Reshaping a minibinder for a Bet v I/Major latex protein domain

The target, a Bet v I/Major latex protein domain-containing protein from the rice tribe Oryzeae: MAPVCISDERAVAVSAERLWKVILDAPAMAKVCAGLVDAVEVEGDGGPGTINTLKLNPAAEAGSIYKTRLVARDDASHTLKSEVLEAQSKVGKKLKSHSLESKLEAAGDGACVARLRVECELEEDGGALSPEQEKAIAGGYFGMLGMIEAYLVAHPEEYA

The starting design, a 94-residue minibinder: GPNAYLERRAAEVADLLKVLKVSEEEFVKIGENYFNKEQLKTFKKIAKALFGSKDKEKKTKDPEFQQMLVDFFKEDPEAEFKLMMTIVDLLLSQ

This is the structural model for those sequences.
């Protein structure tokens, strides 16, 4: 019912340029996020309208899907905005639909800050989320970012 | 150093762990939805350390506890995500 906006940011130990290159390489997520992402399907050329489907490891449920449509891509500002078309949630129906906006800002000496903005609508009886719930929701996205970061740190010549 | 990114991640996860108002049993039960058998061994050690403490806020700032998280994330890159999903499930449950 009420719209919710969650904003958070996270320091990342690789340059904005390297991070940008890898997140645009959607098929690589099966390697980069091995153990979480089993397969990636891409419909489109990487520009607005591209649909990315991540088939997640089914530790909790078989065949988990995370599907997004790219709405906006700005290479100059390292900004992406996507619409979430499908996402499984084990806690149910509090989050109906949402969009993700990410921006990578250089922080010097091979580091950056990833800024995340999540917009969603709460289901019935949806009041405000607590600060802790908001932090945890953002933390889920940052958990995947952490896998990407770990990969890039371990493979310094890739996406250089 | 080469573990600096993991230390930052562990500290952020620890901040969320301190606010959980659940039993060790419930924490482990939800974690079983995400962690495989081998990962569960480490996850249960973390759960025991956290919930065996009389003061979770103090425990989550303990360098040895945070090092347990760092070691877990280093050993299993997916562990941070799975731990975060466990936390999300618990915080969004009513």
């Amino acid at each position: 019912m009420a719209p919710v906006c969650i904003s958070d940011e996270r320091a990342v130990a690789v340059s904005a340029e390297r991070l940008w290159k890898v997140i645009l390489d959607a098929p690589a997520m099966a390697k980069v996020c091995a153990g979480l992402v089993d397969a990636v399907e891409v419909e489109g050329d990487g520009g607005p309208g591209t649909i990315n489907t991540l088939k997640l490891n089914p530790a909790a449920e078989a065949g988990s899907i995370y599907k997004t449509r790219l709405v906006a891509r700005d290479d100059a500002s390292h900004t992406l905005k996507s619409e979430v078309l499908e996402a499984q949630s084990k806690v149910g129906k509090k989050l109906k639909s949402h969009s993700l906006e990410s921006k990578l800002e250089a922080a010097g000496d091979g580091a950056c800050v990833a800024r995340l903005r999540v917009e969603c609508e709460l289901e019935e009886d949806g009041g405000a989320l607590s600060p802790e719930q908001e932090k945890a929701i953002a933390g889920g996205y940052f958990g995947m970012l952490g896998m990407i970061e770990a990969y890039l740190v371990a493979h310094p010549e890739e996406y250089a | 150093g080469p573990n600096a990114y993991l230390e930052r991640r562990a500290a952020e996860v620890a901040d969320l762990l301190k606010v959980l108002k659940v039993s060790e049993e419930e924490f482990v039960k939800i974690g079983e939805n995400y962690f495989n058998k081998e990962q569960l061994k480490t996850f249960k050690k973390i759960a025991k350390a956290l919930f065996g403490s009389k003061d979770k806020e103090k425990k989550t700032k303990d360098p040895e506890f945070q090092q347990m998280l760092v070691d877990f994330f280093k050993e299993d890159p997916e562990a941070e995500f799975k731990l975060m999903m466990t936390i999300v499930d618990l915080l969004l449950s009513q």

The site centered on a target helix running from about Glu132 to Ala150, where alanines and glycines left a shallow surface. A strand carrying Arg10, loops around Gly35 and Ala60, and a helical stretch around Val91 bordered it. The binder met this surface mainly with its first and sixth helices. Every structure and binding outcome here came from a model's predictions, not from laboratory measurement.

Trial 1 paired Glu12Ala with Glu78Lys. The binder's Glu12 only grazed the target's Arg10, while Glu78 rested against Gly35 and Met147. Per the model, the pair probably lowered affinity, so the starting design remained the current lead. Ala12 had no steady contact, and Lys78 kept the same neighbors. Losing negative charge may have mattered, but neither swap could be blamed individually.

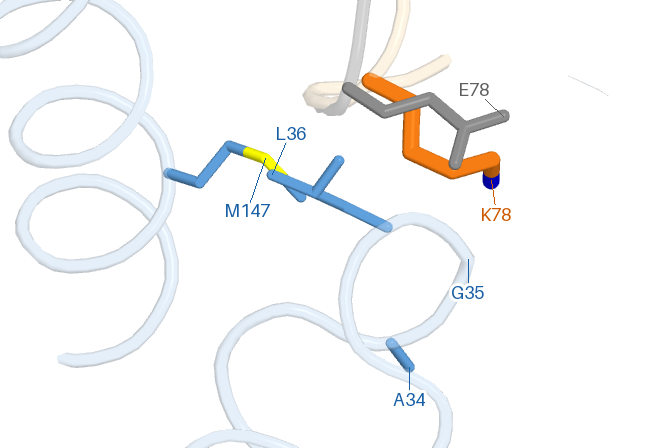
Glu78Lys beside the target's Gly35, Leu36 and Met147, with the old side chain gray, the new one orange and target residues blue. Only one of the repeated predictions is pictured each time, with dashes for its possible hydrogen bonds; a bond that most other predictions lack is treated as absent in the text.

Trial 2 made the swap Lys59Ile in the binder's fourth helix, where the lysine had no steady contact with the target. It rendered the binder more potent in the prediction and was carried forward. Ile59 made no steady contact either, although the binder's Tyr5 moved from the target's Glu149 and Val153 to Ala11 and Val12. The contacts did not explain the gain, which may have arisen within the binder's own fold.

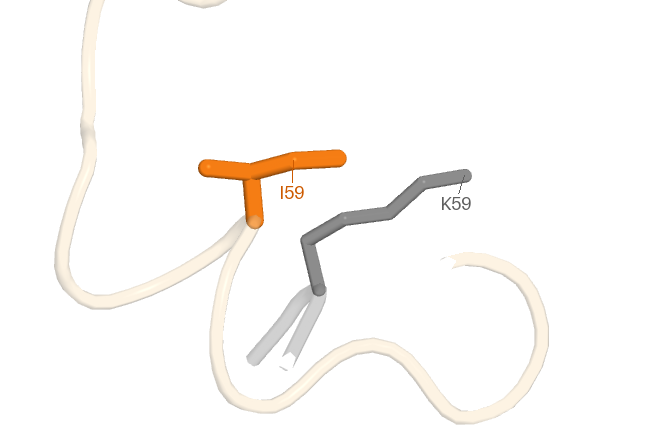
Lys59Ile, with no target residue near enough to draw.

Trial 3 tested Glu80Met in the sixth helix. The glutamate formed a salt bridge with the target's Arg10 and lay against Gly143. Following this swap, the target was predicted to be bound better than by the current lead, and Met80 was kept. It settled on Gly146, while the binder's Tyr5 returned to the Glu149 region. Glycines leave a helix's backbone exposed, and a flexible, nonpolar methionine plausibly covered that patch better than a carboxylate, which is costly to strip of water.

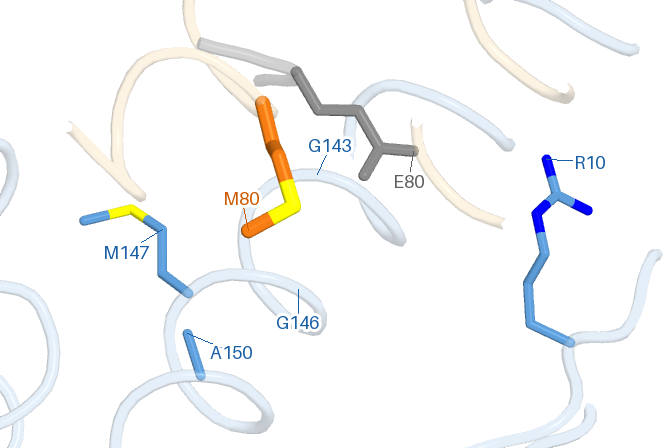
Glu80Met with the target's Arg10, Gly143 and Gly146.

Trial 4 combined Asp89Gln and Leu92Ser. Asp89 touched the target's Lys90, and Leu92 nestled among Val91, Lys94 and Gln133. The variant showed poorer predicted binding and was dropped. The binder shifted, with Gln89 against the target's Glu61 and Ser92 left with a backbone hydrogen bond to Gln133. The loss of leucine's nonpolar packing was a plausible cause, though the other swap may have contributed.

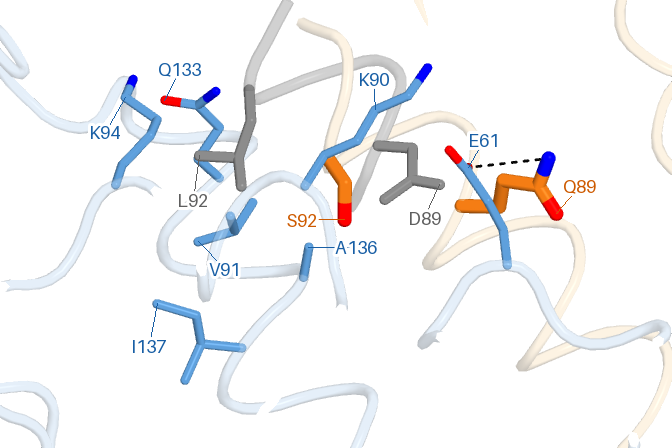
Leu92Ser and Asp89Gln with the target's Glu61, Lys90, Val91, Lys94 and Gln133.

Trial 5 tried Glu78Gln, at the glutamate lying on the target's Gly35 and Met147. Per the model, it probably weakened affinity, and Glu78 stayed. Gln78 kept both contacts and even added a hydrogen bond to the backbone of Ala34, though the binder's Val88 and Leu91 lost some packing. Glutamine is nearly glutamate's shape, so the negative charge seemed useful even without a salt bridge to the target.

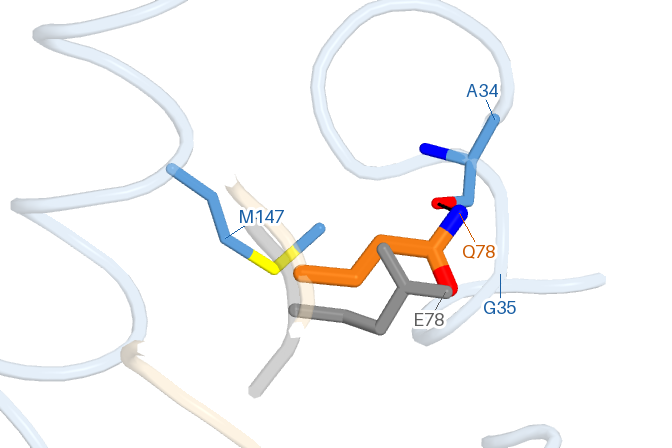
Glu78Gln near the target's Ala34, Gly35 and Met147.

Trial 6 introduced Tyr34Leu in the second helix, where the tyrosine leaned on the target's Ala60. This left the binder far less potent in the prediction, and it was discarded. Leu34 had no steady contact, the pose moved, and the binder's Leu16 and Pro77 came off the target's Ala136 and Ala150. The aromatic ring may have helped hold the binder in position.

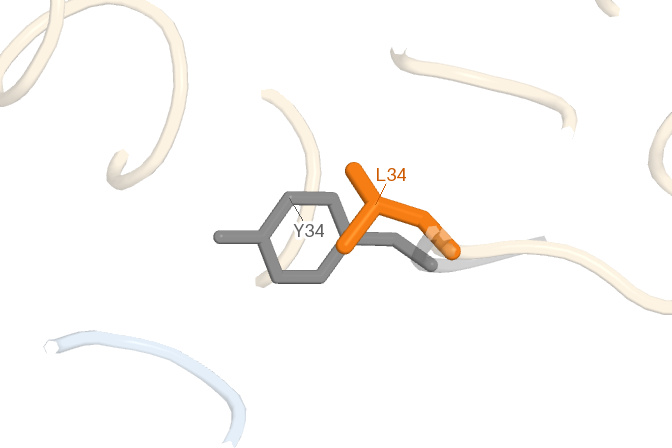
Tyr34Leu, with the old binder laid onto the new pose and no target residue close enough to show.

Trial 7 brought together Arg9Gln and Leu92Val. Arg9 formed a salt bridge with the target's Glu149 and a hydrogen bond to the backbone of Ala11, but sat near the like-charged Arg10. Leu92 touched Val91, Lys94 and Gln133. With both swaps, the target was expected to be bound more tightly, and this variant became the current lead.

Gln9 hydrogen-bonded to the target's Arg10 and the backbone of Gly139. Val92 packed against Val91, Gln133 and Ile137, with a backbone hydrogen bond to Lys94. The binder's Tyr5 also moved, lying against Arg10 and Leu145 and hydrogen-bonding to the backbone of Phe142. Relief of charge repulsion and a snugger fit at position 92 were both plausible, and the credit could not be divided.

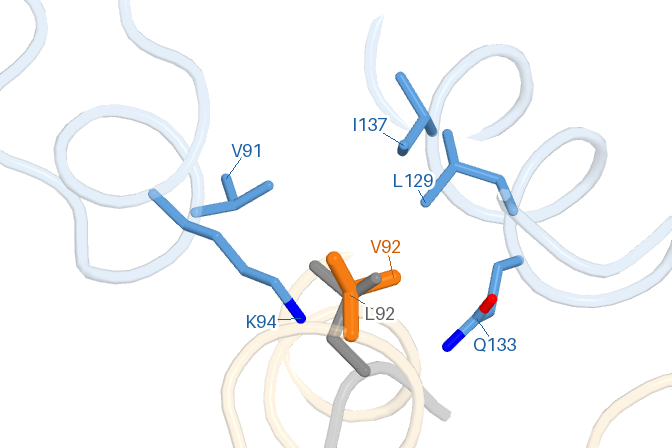
Leu92Val among the target's Val91, Lys94, Gln133 and Ile137.

Trial 8 tested Val92Ile, at the valine tucked against the target's Val91, Gln133 and Ile137. The variant showed essentially unchanged predicted binding, so valine was retained. Ile92 packed on Val91, Lys94 and Gln133 but lost the Ile137 contact and the backbone hydrogen bond. This spot apparently accepted either branched, nonpolar side chain.

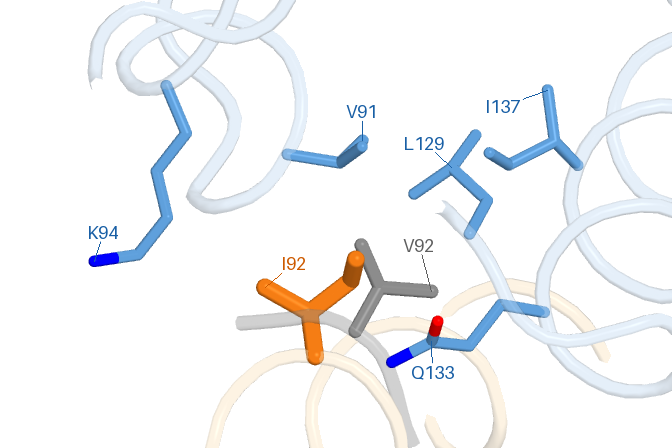
Val92Ile with the target's Val91, Lys94, Gln133 and Ile137.

Trial 9 made the swap Glu12Asp. In the current lead, Glu12 formed salt bridges with the target's Arg10 and Lys135, despite the nearby negative charge of Asp8. According to the model, the swap probably cut affinity sharply, and it was not kept. Asp12 held on to Lys135 but lost Arg10, and the binder's Tyr5 lost its hold on Phe142, Leu145 and Gly146. Being one carbon shorter, aspartate likely could not span both positive partners.

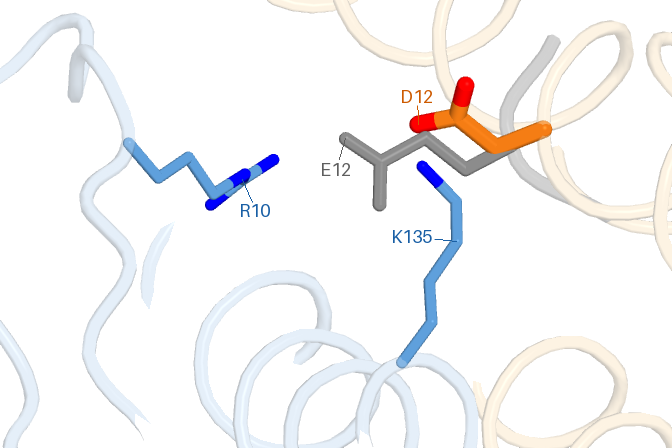
Glu12Asp with the target's Arg10 and Lys135.

Trial 10 paired Arg8Tyr with Ile87Glu. The binder's Arg8 lay against the target's Arg10 and near Lys135, both positive like itself, while Ile87 just brushed Ala136. The pair rendered the binder much less potent by the model's estimate and was set aside. The model could not place this variant with confidence, so there were no new contacts to interpret. Glutamate may have disturbed nonpolar packing around position 87, but the tyrosine could also have been responsible.

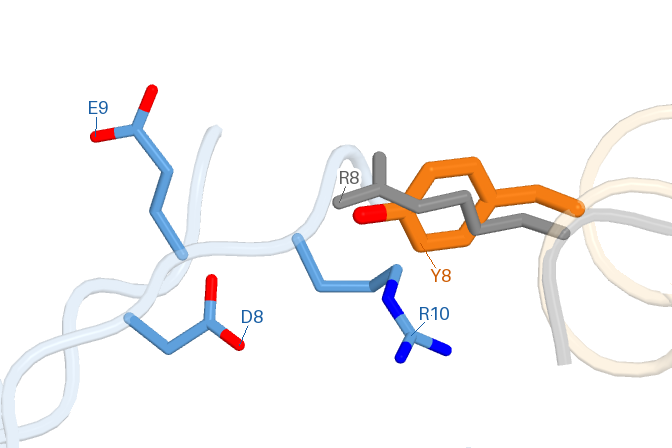
Arg8Tyr near the target's Asp8, Glu9 and Arg10, with the variant laid onto the earlier pose.

Trial 11 tried Ser93Glu near the binder's C-terminus. The serine touched the target's Lys90 and hydrogen-bonded to the backbone of Val91. Afterward, the target was predicted to be bound about as well as by the current lead, which stayed in place. Glu93 gained a salt bridge with Lys90 but gave up the hydrogen bond. At a chain end, where water probably competes for both charges, that may have been an even trade.

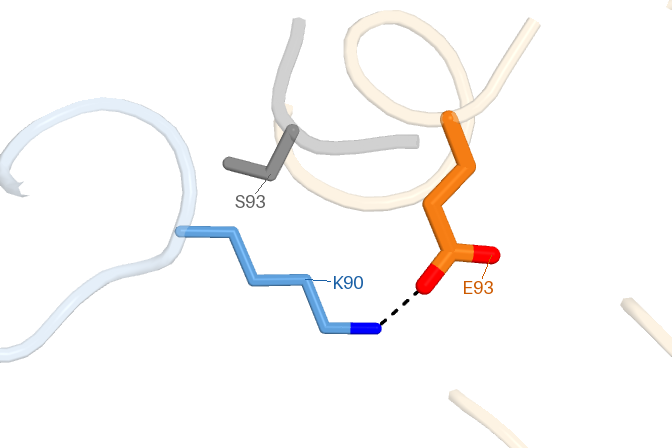
Ser93Glu beside the target's Lys90, with the old binder laid onto the new pose.

Trial 12 introduced Ile87Tyr, at the isoleucine that only skimmed the target's Ala136. This variant showed far poorer computed binding and was dropped. Tyr87 hardly reached Glu132, the pose shifted, and the binder's Tyr5 slid from Arg10, Phe142 and Leu145 toward Ala150 and Val153. With so little direct contact, Ile87 may have served the binder's internal packing, a role that neither a bulky ring nor a charge would fill well.

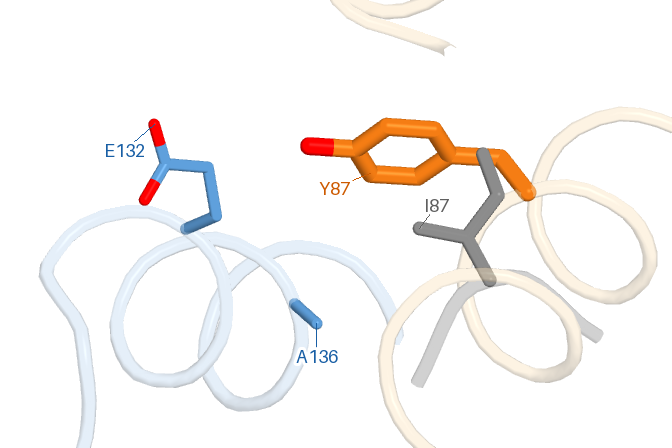
Ile87Tyr near the target's Glu132 and Ala136.

Trial 13 tested Tyr34Ile, at a tyrosine that now only grazed the target's Pro58. Per the model, it probably reduced affinity greatly, and Tyr34 stayed. Ile34 did pack against Ala60, but the binder shifted and its Tyr5 again left Arg10, Phe142 and Leu145. Since leucine had also fared badly, tyrosine's size or shape seemed to matter more than simply touching this loop.

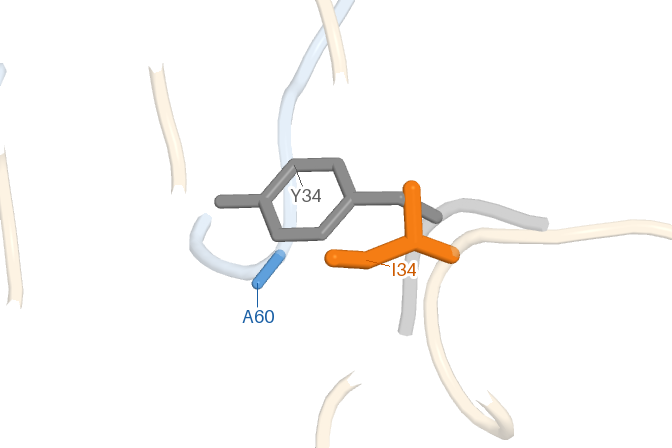
Tyr34Ile beside the target's Ala60, with the old binder laid onto the new pose.

Trial 14 made the swap Ser93Gly, removing the side chain at a position that contacted the target's Lys90 and Val91. It left the binder neither more nor less potent in the prediction and was not adopted. Gly93 only brushed Lys90 and Lys94. With serine, glutamate and glycine faring alike, this position appeared to contribute little.

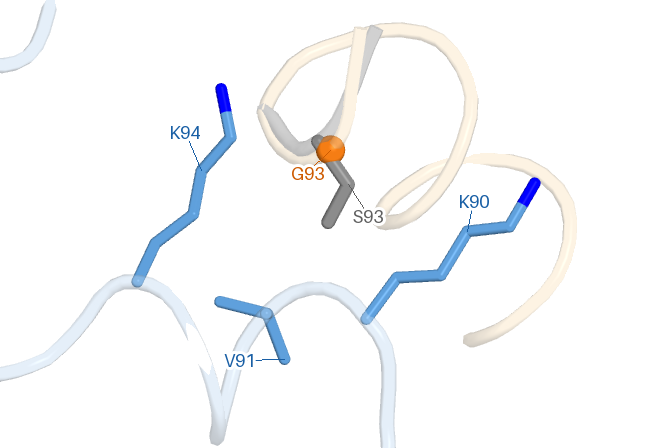
Ser93Gly with the target's Lys90, Val91 and Lys94.

Trial 15 combined Glu12Ala and Val92Thr. Glu12 bridged the target's Arg10 and Lys135, and Val92 sat against Val91, Gln133 and Ile137. Following these swaps, the target was expected to be bound far worse, so the current lead stood. No reliable pose emerged. Alanine cannot form salt bridges, and threonine puts a hydroxyl where valine has a methyl, so either could have undermined the interface.

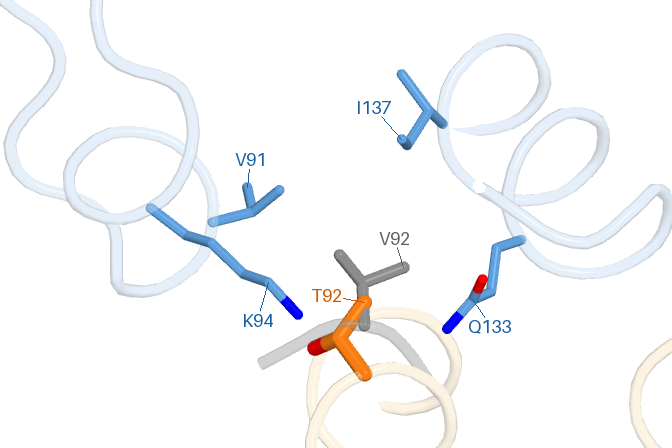
Val92Thr among the target's Val91, Lys94, Gln133 and Ile137, with the variant laid onto the earlier pose.

Trial 16 paired Asn33Phe with Glu78Arg. The binder's Asn33 rested on the target's Ala60, and Glu78 on Gly35 and Met147. The variant showed much poorer modelled binding and was discarded. In a shifted pose, Phe33 scarcely touched the target's Ala59 and Ala62, while Arg78 traded Met147 for Leu36 and hydrogen-bonded to the backbone of Gly35. The result fitted a preference for negative charge at position 78, though phenylalanine's share was unknown.

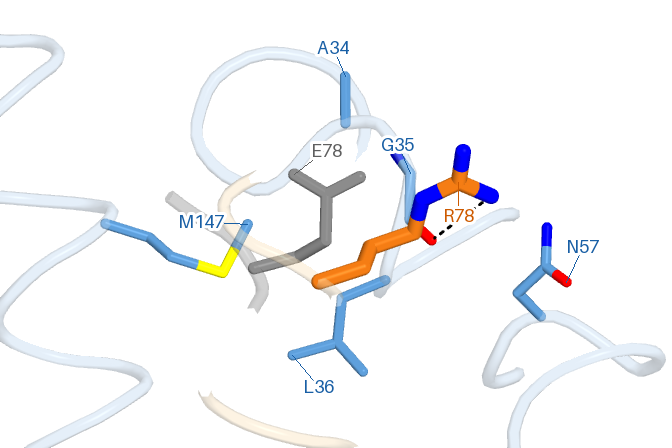
Glu78Arg near the target's Gly35, Leu36 and Met147.

The best design overall came from trial 7 and carried Arg9Gln, Lys59Ile, Glu80Met and Leu92Val. Its predicted binding was far better than the starting design's, and its interface was modelled with confidence.

The final sequence: GPNAYLERQAAEVADLLKVLKVSEEEFVKIGENYFNKEQLKTFKKIAKALFGSKDKEKITKDPEFQQMLVDFFKEDPEAMFKLMMTIVDLLVSQ

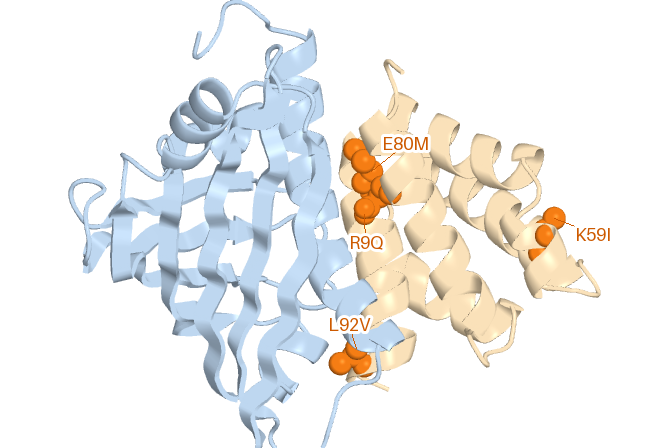
The whole final complex, with the target pale blue, the binder pale orange and side chains that differ from the start as orange spheres.

For this target, the predictions favored nonpolar cover over the glycine-rich helix, supplied by the binder's Met80, Phe81, Met84 and Val88, with Leu16 alongside, although only position 80 among these was varied. They favored valine or isoleucine at position 92, against the target's Val91 and Gln133. On the binder's first helix, they favored a glutamate at position 12 long enough to reach both Arg10 and Lys135. The best design also had a neutral hydrogen-bonding glutamine at position 9, and Tyr5 lying along the target's Phe142 to Gly146, a placement lost in several variants with much weaker predicted binding.

The predictions also favored keeping Glu78, Tyr34 and Ile87 and adopting Ile59, even though the last three had little or no target contact, while position 93 was forgiving. They argued against shortening Glu12, removing the negative charge at 78, putting leucine or isoleucine at 34, or placing tyrosine at 87. Small polar residues at 92 and glutamate at 87 also looked unfavorable, but were only tested alongside other swaps.